# Fitting a Minibinder to Stringent Starvation Protein B

A tyrosine lies on a β-strand of stringent starvation protein B from Sphingomonas, offering a ring to pack against and a hydroxyl for hydrogen bonds. What should a 77-residue helical binder set against it and its neighbors?

Target sequence: MTDGLPDSLIPYDEIVQEALRAVVGRVLGSVQEAGALPGEHHFYITFKTQGPGVDIPKRLIERFPDEMTIVIQNRYWDLIVDDERFSVGLSFNQVPSKLVIPYSAITGFHDPAVNFELRFQALEGPDDGPEAHDAAENDGPIATPVEDGSNVVSVDFKRKK

Starting binder: SLVRRAEKDLKFLRRLHPEANGKNAIERLENVLDFVEDIVEDLEEELRRTGSEETRRMLEETRRFREKIRRRIRRLQ

Folding the sequences together gives this model.
């Protein structure tokens, strides 16, 4: 009886993927509105440097031709957040840079203060783990659990049937 | 505190596991190294201000990780 369940006509996987990317936007938007990071929160954000809509200095693309991780902590400025992207000022090798990053280009988001992490489908996991290497396109997130009893969010859309 | 933040950051940065020998291994290690160098600078400044043994121990651990990354980059070049 339950073995014959039909495939869903509602694209739940895609809807959840979009919602998870929106989490990054909401977290960053709250920091923009408050004008400061709350407590000890800070964010490592990984993104595809040549993803559609990414606008960063050419020297960073030359240094990181596939993807790059940035941190938003104590040394950032001009954080501007909207529904599709954020921009932020950061220094790299003491050179100020403006980065514009659409949420669709993001492959990872991590807040070490509370061990909160989201990973998006372009990466199946760490390069050195038993999982897949980083991928070029990011069509959906896979949130990967992180370890040791902290606040961890994991979403897995597999295992139907 | 700065020491607790550094500890949590290092826990994350170690999970970026630079054991990859594939495409972009050096660039990934250089990205991690940039963060580790920033942590070292912050800990050095804190140590100068406080003289804390907790800060000194974390700085030593962070410097050891930095050197491990530097050695890995040299081997891949």
């Amino acid at each position: 009886m339950t073995d014959g369940l039909p495939d869903s006509l509602i694209p739940y996987d895609e809807i959840v993927q979009e919602a998870l990317r929106a989490v990054v936007g909401r977290v960053l938007g709250s920091v923009q509105e408050a004008g400061a990071l709350p407590g000890e929160h800070h964010f490592y954000i990984t993104f595809k440097t040549q993803g559609p809509g990414v606008d960063i200095p050419k020297r960073l693309i030359e240094r990181f031709p596939d993807e790059m991780t940035i941190v938003i902590q104590n040394r950032y400025w001009d954080l501007i957040v909207d529904d599709e992207r954020f921009s932020v000022g950061l220094s790299f090798n003491q050179v100020p840079s403006k980065l514009v990053i659409p949420y669709s280009a993001i492959t990872g988001f991590h807040d070490p203060a509370v061990n909160f992490e989201l990973r998006f489908q372009a990466l199946e996991g760490p390069d050195d783990g038993p999982e897949a290497h980083d991928a070029a396109e990011n069509d959906g997130p896979i949130a990967t659990p992180v370890e040791d009893g902290s606040n961890v969010v994991s979403v897995d859309f597999k295992r139907k049937k | 505190s700065l020491v607790r933040r550094a500890e949590k950051d290092l826990k994350f940065l170690r999970r970026l596991h630079p054991e990859a020998n594939g495409k972009n291994a050096i660039e990934r290690l250089e990205n991690v190294l940039d963060f580790v160098e920033d942590i070292v600078e912050d800990l050095e400044e804190e140590l100068r201000r406080t003289g804390s043994e907790e800060t000194r121990r974390m700085l030593e651990e962070t410097r050891r990780f930095r050197e491990k990354i530097r050695r890995r980059i040299r081997r891949l070049q």

That tyrosine is the target's Tyr44. Each mutant alters the template, meaning the best binder so far, and is compared with it. All structures and binding outcomes here are computer predictions, not measurements.

## 1. Asp9Glu + Glu19Asp

Does length matter when charge is kept? Binder Asp9 hydrogen-bonds to target His42 and Tyr44, while Glu19 has no steady contact.

The pair is computed to be strongly unfavorable, and the template stays. No reliable pose emerges; perhaps the longer Glu9 overshoots its partners.

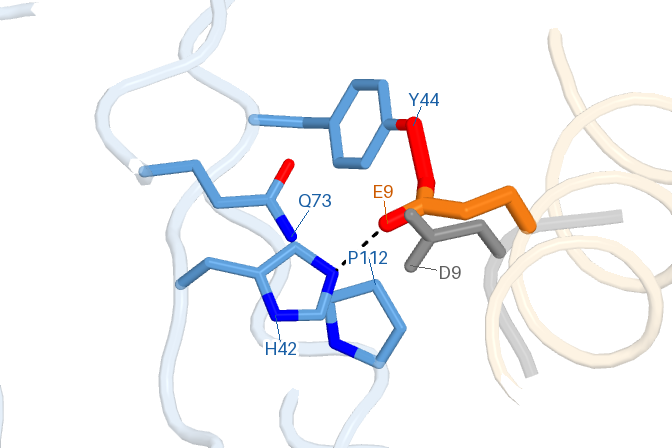
Asp9Glu near target His42 and Tyr44, with the old side chain gray, the new one orange and target residues blue. Only one of the repeated predictions is pictured each time, with dashes for its possible hydrogen bonds; the text counts only contacts that most of the models share.

## 2. Asn24Tyr + Glu37Asp

What happens when a binder loop gains a ring? Asn24 rests against target Asp66, and Glu37 has no regular partner.

This mutant is computed to be highly favorable and becomes the template. Tyr24 covers target Pro65 as well as Asp66, and binder Arg28 gains a salt bridge to Asp66. Asp37 makes no lasting contact, so aromatic packing on proline is the likelier cause, though it is not tested alone.

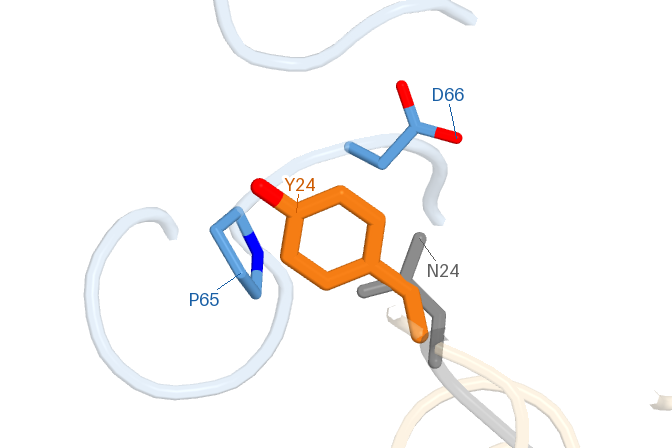
Asn24Tyr beside target Pro65 and Asp66.

## 3. Glu27Lys + Arg28Ile

Can the second helix's charges be rearranged? Glu27 lies against target Pro65, and Arg28 pairs with target Asp66 and Glu67.

The computed effect is very unfavorable, with no dependable pose, so both mutations are dropped. Isoleucine cannot form Arg28's salt bridges, a plausible cost, although Lys27 may contribute.

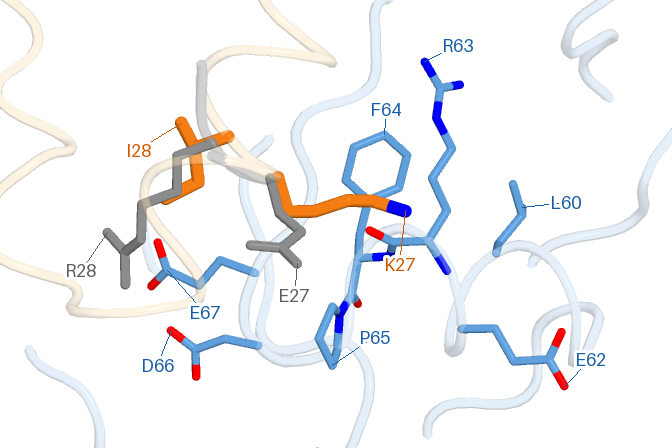
Glu27Lys + Arg28Ile laid onto the earlier pose, near target Pro65, Asp66 and Glu67.

## 4. Phe35Leu + Asp38Met

How about a smaller hydrophobic residue, with a new one a turn away? Phe35 contacts target Tyr44, Thr69, Ile70 and Val71; Asp38 has no stable partner.

The combination is computed to be favorable and is carried forward. Leu35 keeps all those contacts except Ile70, Met38 grazes target Val71 and Arg75, and binder Asp42 now pairs with Arg75. Two flexible nonpolar side chains may fit this strand better.

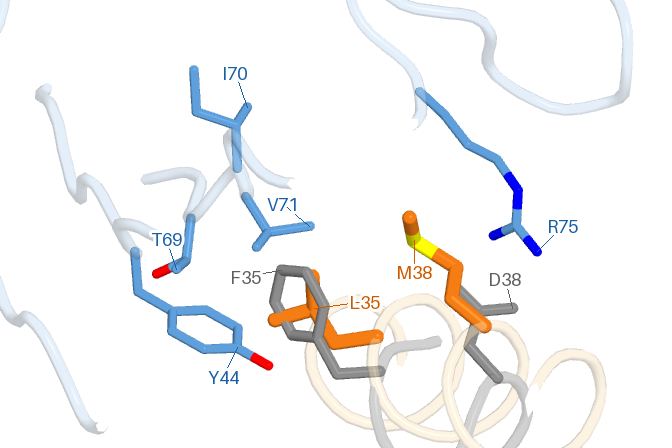
Phe35Leu + Asp38Met against target Tyr44, Thr69, Val71 and Arg75.

## 5. Leu35Phe + Asp42Val

Suppose the ring returns and an acid goes? Leu35 sits on target Tyr44, Thr69 and Val71, and Asp42 forms a salt bridge with target Arg75.

Computed binding is far less favorable, and the template holds. Phe35 regains Ile70, but Val42 finds no partner and binder Asn31 leaves target Met68. The missing salt bridge probably adds to any cost of the ring.

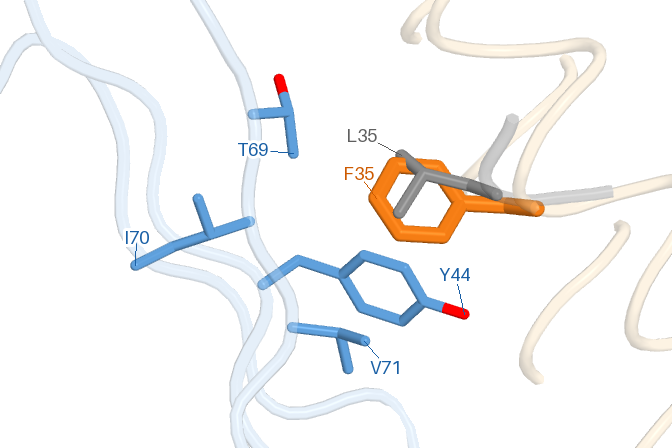
Leu35Phe among target Tyr44, Thr69, Ile70 and Val71.

## 6. Phe12Tyr + Asn31Gln

Is there room for slightly larger side chains? Phe12 packs against target Tyr44 and His110. Asn31 touches target Phe64, Met68 and Thr69, hydrogen-bonding to Thr69's backbone.

These mutations are computed to be unfavorable and are left behind. Tyr12 keeps its partners and Gln31 adds hydrogen bonds, but the pose shifts: binder Glu27 loses Pro65, and Leu35 loses Val71. The extra bonds may come at the expense of packing.

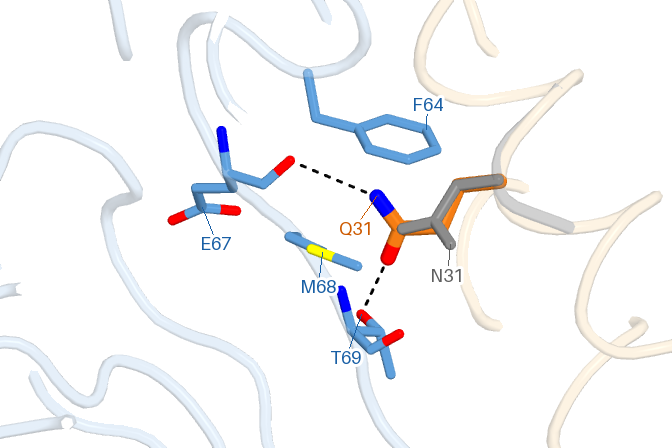
Asn31Gln near target Phe64, Glu67, Met68 and Thr69, with the old binder laid onto the new pose.

## 7. Leu35Phe + Met38Ile

What if phenylalanine comes with a branched neighbor? Leu35 meets target Tyr44, Thr69 and Val71, while Met38 brushes Val71 and Arg75.

The result is computed to be unfavorable, so the template remains. Phe35 reaches Ile70 again, Ile38 makes no steady contact, and the Asp42 bridge to target Arg75 disappears. Both mutants restoring Phe35 also pull Asn31 off Met68, hinting that the ring changes how the helix sits.

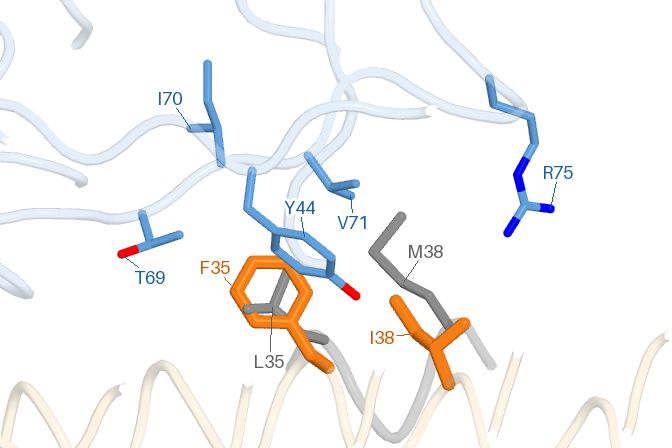
Leu35Phe + Met38Ile facing target Tyr44, Ile70, Val71 and Arg75.

## 8. Ser1Asn + Lys8Leu

How much do the binder's first turns contribute? Ser1 makes a backbone hydrogen bond with target Glu40. Lys8 lies on target Pro112 and bonds to Ala113's backbone.

The pair is computed to be neutral and is not adopted. Asn1 only skims Glu40, while Leu8 still covers Pro112, suggesting that the lost hydrogen bonds matter little.

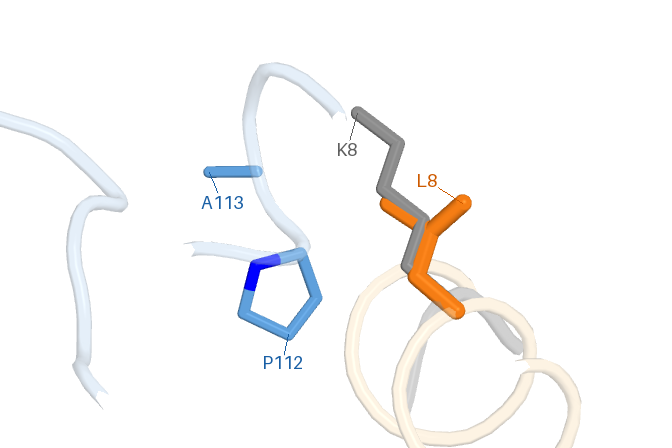
Lys8Leu beside target Pro112 and Ala113.

## 9. Pro18Asn + Glu27Pro

What follows from removing one proline and adding another? Pro18 has no consistent target contact, and Glu27 leans on target Pro65.

The exchange is computed to be favorable, giving a new template. Pro27 packs against both Phe64 and Pro65; Asn18 stays out of contact, but binder Glu19 gains a salt bridge to target Arg119. Proline often suits a helix's first turn, and its ring may complement this nonpolar patch, though either mutation could be responsible.

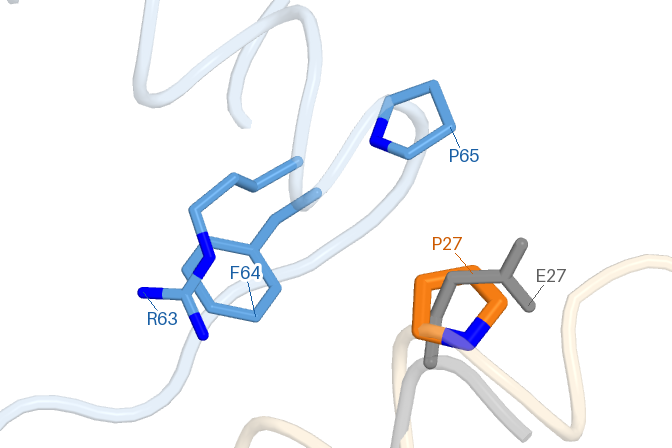
Glu27Pro next to target Arg63, Phe64 and Pro65.

## 10. Asp9Ala + Phe12Ile

Can the first helix use smaller side chains? Asp9 bonds to target His42 and packs against it and Tyr44; Phe12 touches Tyr44 and His110.

Together they are computed to be sharply unfavorable, and neither is kept. Ala9 retains only Tyr44, while Ile12 trades Tyr44 for Pro112. Losing both a hydrogen bond and aromatic packing is the likely reason.

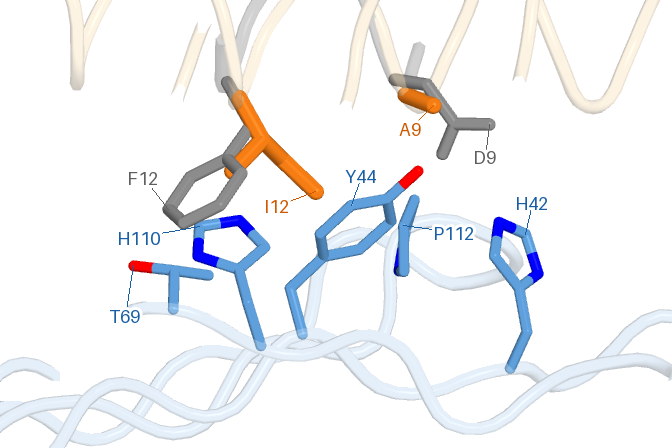
Asp9Ala + Phe12Ile near target His42, Tyr44, His110 and Pro112.

## 11. Asp9Phe + Asp34Gln

Could neutral residues replace two acids? Asp9 hydrogen-bonds to target His42, and Asp34 pairs with target Arg63.

By computation this is strongly unfavorable, leaving the template in place. Phe9 packs against His42, Tyr44 and Pro112, and Gln34 makes only glancing contacts around Arg63. Added bulk apparently cannot repay a hydrogen bond and a salt bridge.

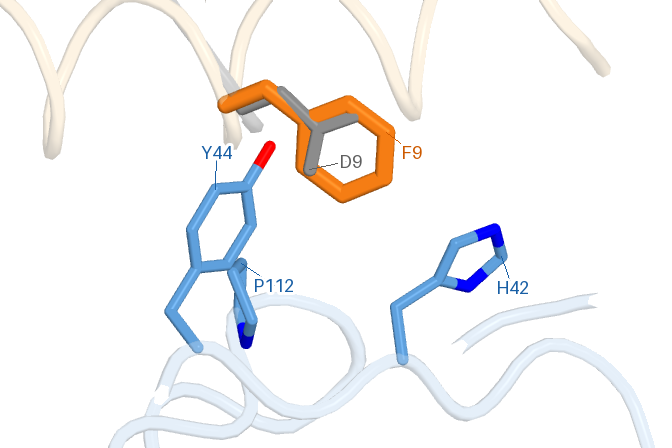
Asp9Phe against target His42, Tyr44 and Pro112.

## 12. Lys8His + Asn31Gln

How does glutamine fare with a different companion? Lys8 contacts target Pro112 and Ala113; Asn31 nestles among target Phe64, Met68 and Thr69.

This mutant is computed to be unfavorable and is set aside. His8 bonds to Pro112's backbone, Gln31 misses Met68, and binder Leu16, Pro27 and Leu35 each lose a contact. Both Gln31 mutants separate Leu35 from Val71, so glutamine may be too long here.

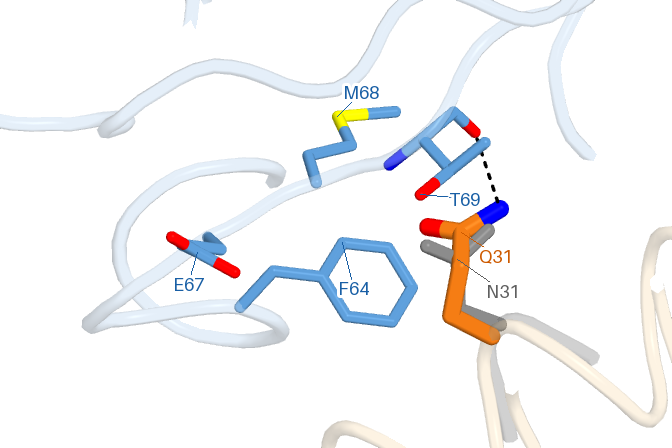
Asn31Gln near target Phe64, Met68 and Thr69.

## 13. Leu13Lys + Arg15Lys

What would two lysines do? Leu13 packs against target Tyr44, and Arg15 pairs with target Glu117, close to the like-charged Arg119.

The change is computed to be highly unfavorable, and the template stands. Lys15 keeps the salt bridge and Lys13 adds a hydrogen bond to Tyr44, but binder Leu16 loses Thr69. Partly burying a charge at position 13 may be the expense.

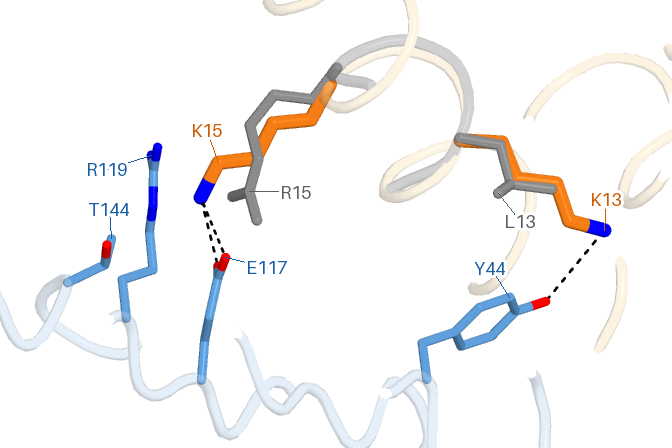
Leu13Lys + Arg15Lys near target Tyr44, Glu117 and Arg119.

## 14. Arg5Ile + Lys23Pro

Do the binder's peripheral positive charges matter? Arg5 lightly touches target Glu40, His42 and Gln73, while Lys23 has no steady partner.

Computed binding is essentially unchanged, so the template is retained. Ile5 rests on Glu40, Pro23 stays clear, and binder Arg4 picks up a salt bridge to Glu40, possibly compensating for Arg5.

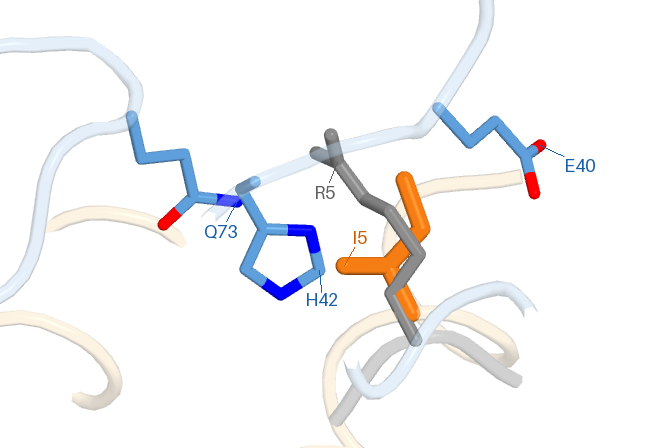
Arg5Ile beside target Glu40, His42 and Gln73.

## 15. Arg5Leu + Leu13Ile

And with aliphatic residues at both these positions? Arg5 skims target Glu40, His42 and Gln73, and Leu13 lies against target Tyr44.

The mutant is computed to be neutral and is not taken up. Leu5 packs against Glu40, His42 and Ala113, and Ile13 keeps Tyr44. Position 5 seems tolerant, and isoleucine probably preserves the nonpolar contact at 13.

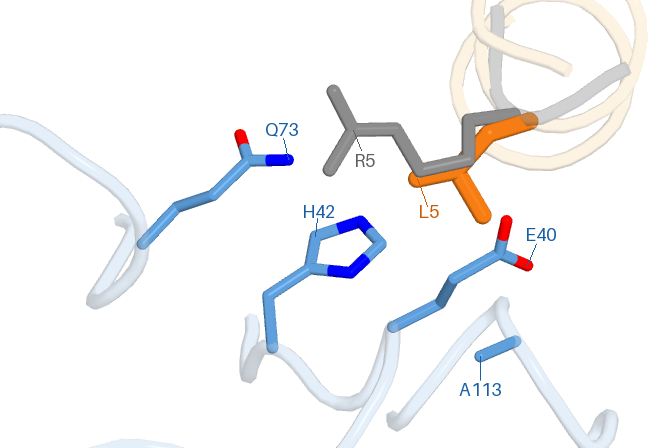
Arg5Leu near target Glu40, His42 and Ala113.

## 16. Asp9Arg + Tyr24Leu

What about reversing a charge and removing a ring? Asp9 bonds to target His42, and Tyr24 covers target Pro65 and Asp66.

The pair is computed to be unfavorable and is not kept. Arg9 hydrogen-bonds to Tyr44 and Gln73 instead of His42, and Leu24 loses Pro65. Either loss could account for the decline.

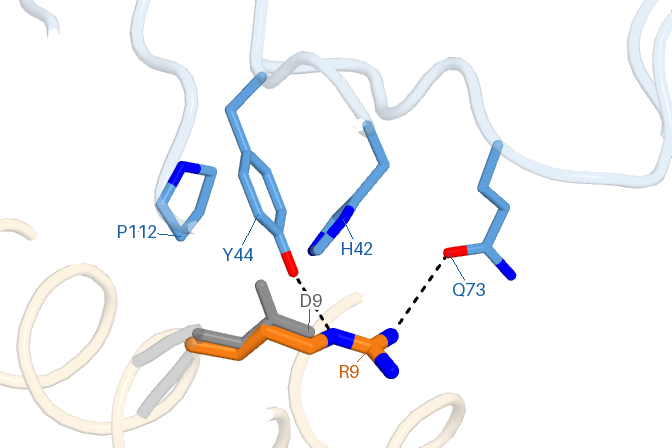
Asp9Arg among target His42, Tyr44 and Gln73.

## What the target asks of a binder

The best design is mutant 9, carrying Asn24Tyr + Glu37Asp, Phe35Leu + Asp38Met and Pro18Asn + Glu27Pro. Its predicted binding is far more favorable than the starting binder's, with a confidently modelled interface.

Final binder: SLVRRAEKDLKFLRRLHNEANGKYAIPRLENVLDLVDMIVEDLEEELRRTGSEETRRMLEETRRFREKIRRRIRRLQ

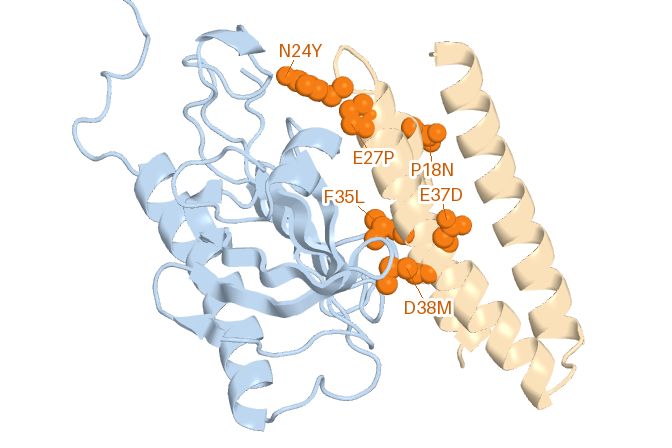
The final complex, with the target pale blue, the binder pale orange and side chains that differ from the start as orange spheres.

The predictions favor nonpolar packing around target Tyr44, from binder Phe12, Leu35 and an aliphatic residue at 13, with Met38 on nearby Val71. They favor short polar side chains at two spots: Asp9 for target His42, and Asn31 for the Thr69 backbone. Rings suit the target's Phe64–Pro65 loop, supplied by Tyr24 and Pro27.

Around these, the preferred design pairs binder Arg15, Glu19, Arg28, Asp34 and Asp42 with target Glu117, Arg119, Asp66, Arg63 and Arg75, respectively. Binder positions 1, 5 and 23 appear forgiving, as does leucine at 8.

Since mutations always come in pairs, individual blame is an inference. Still, the predictions argue against replacing Asp9, lengthening Asn31, putting lysine at 13, restoring Phe35, or removing the charges at 28, 34 and 42.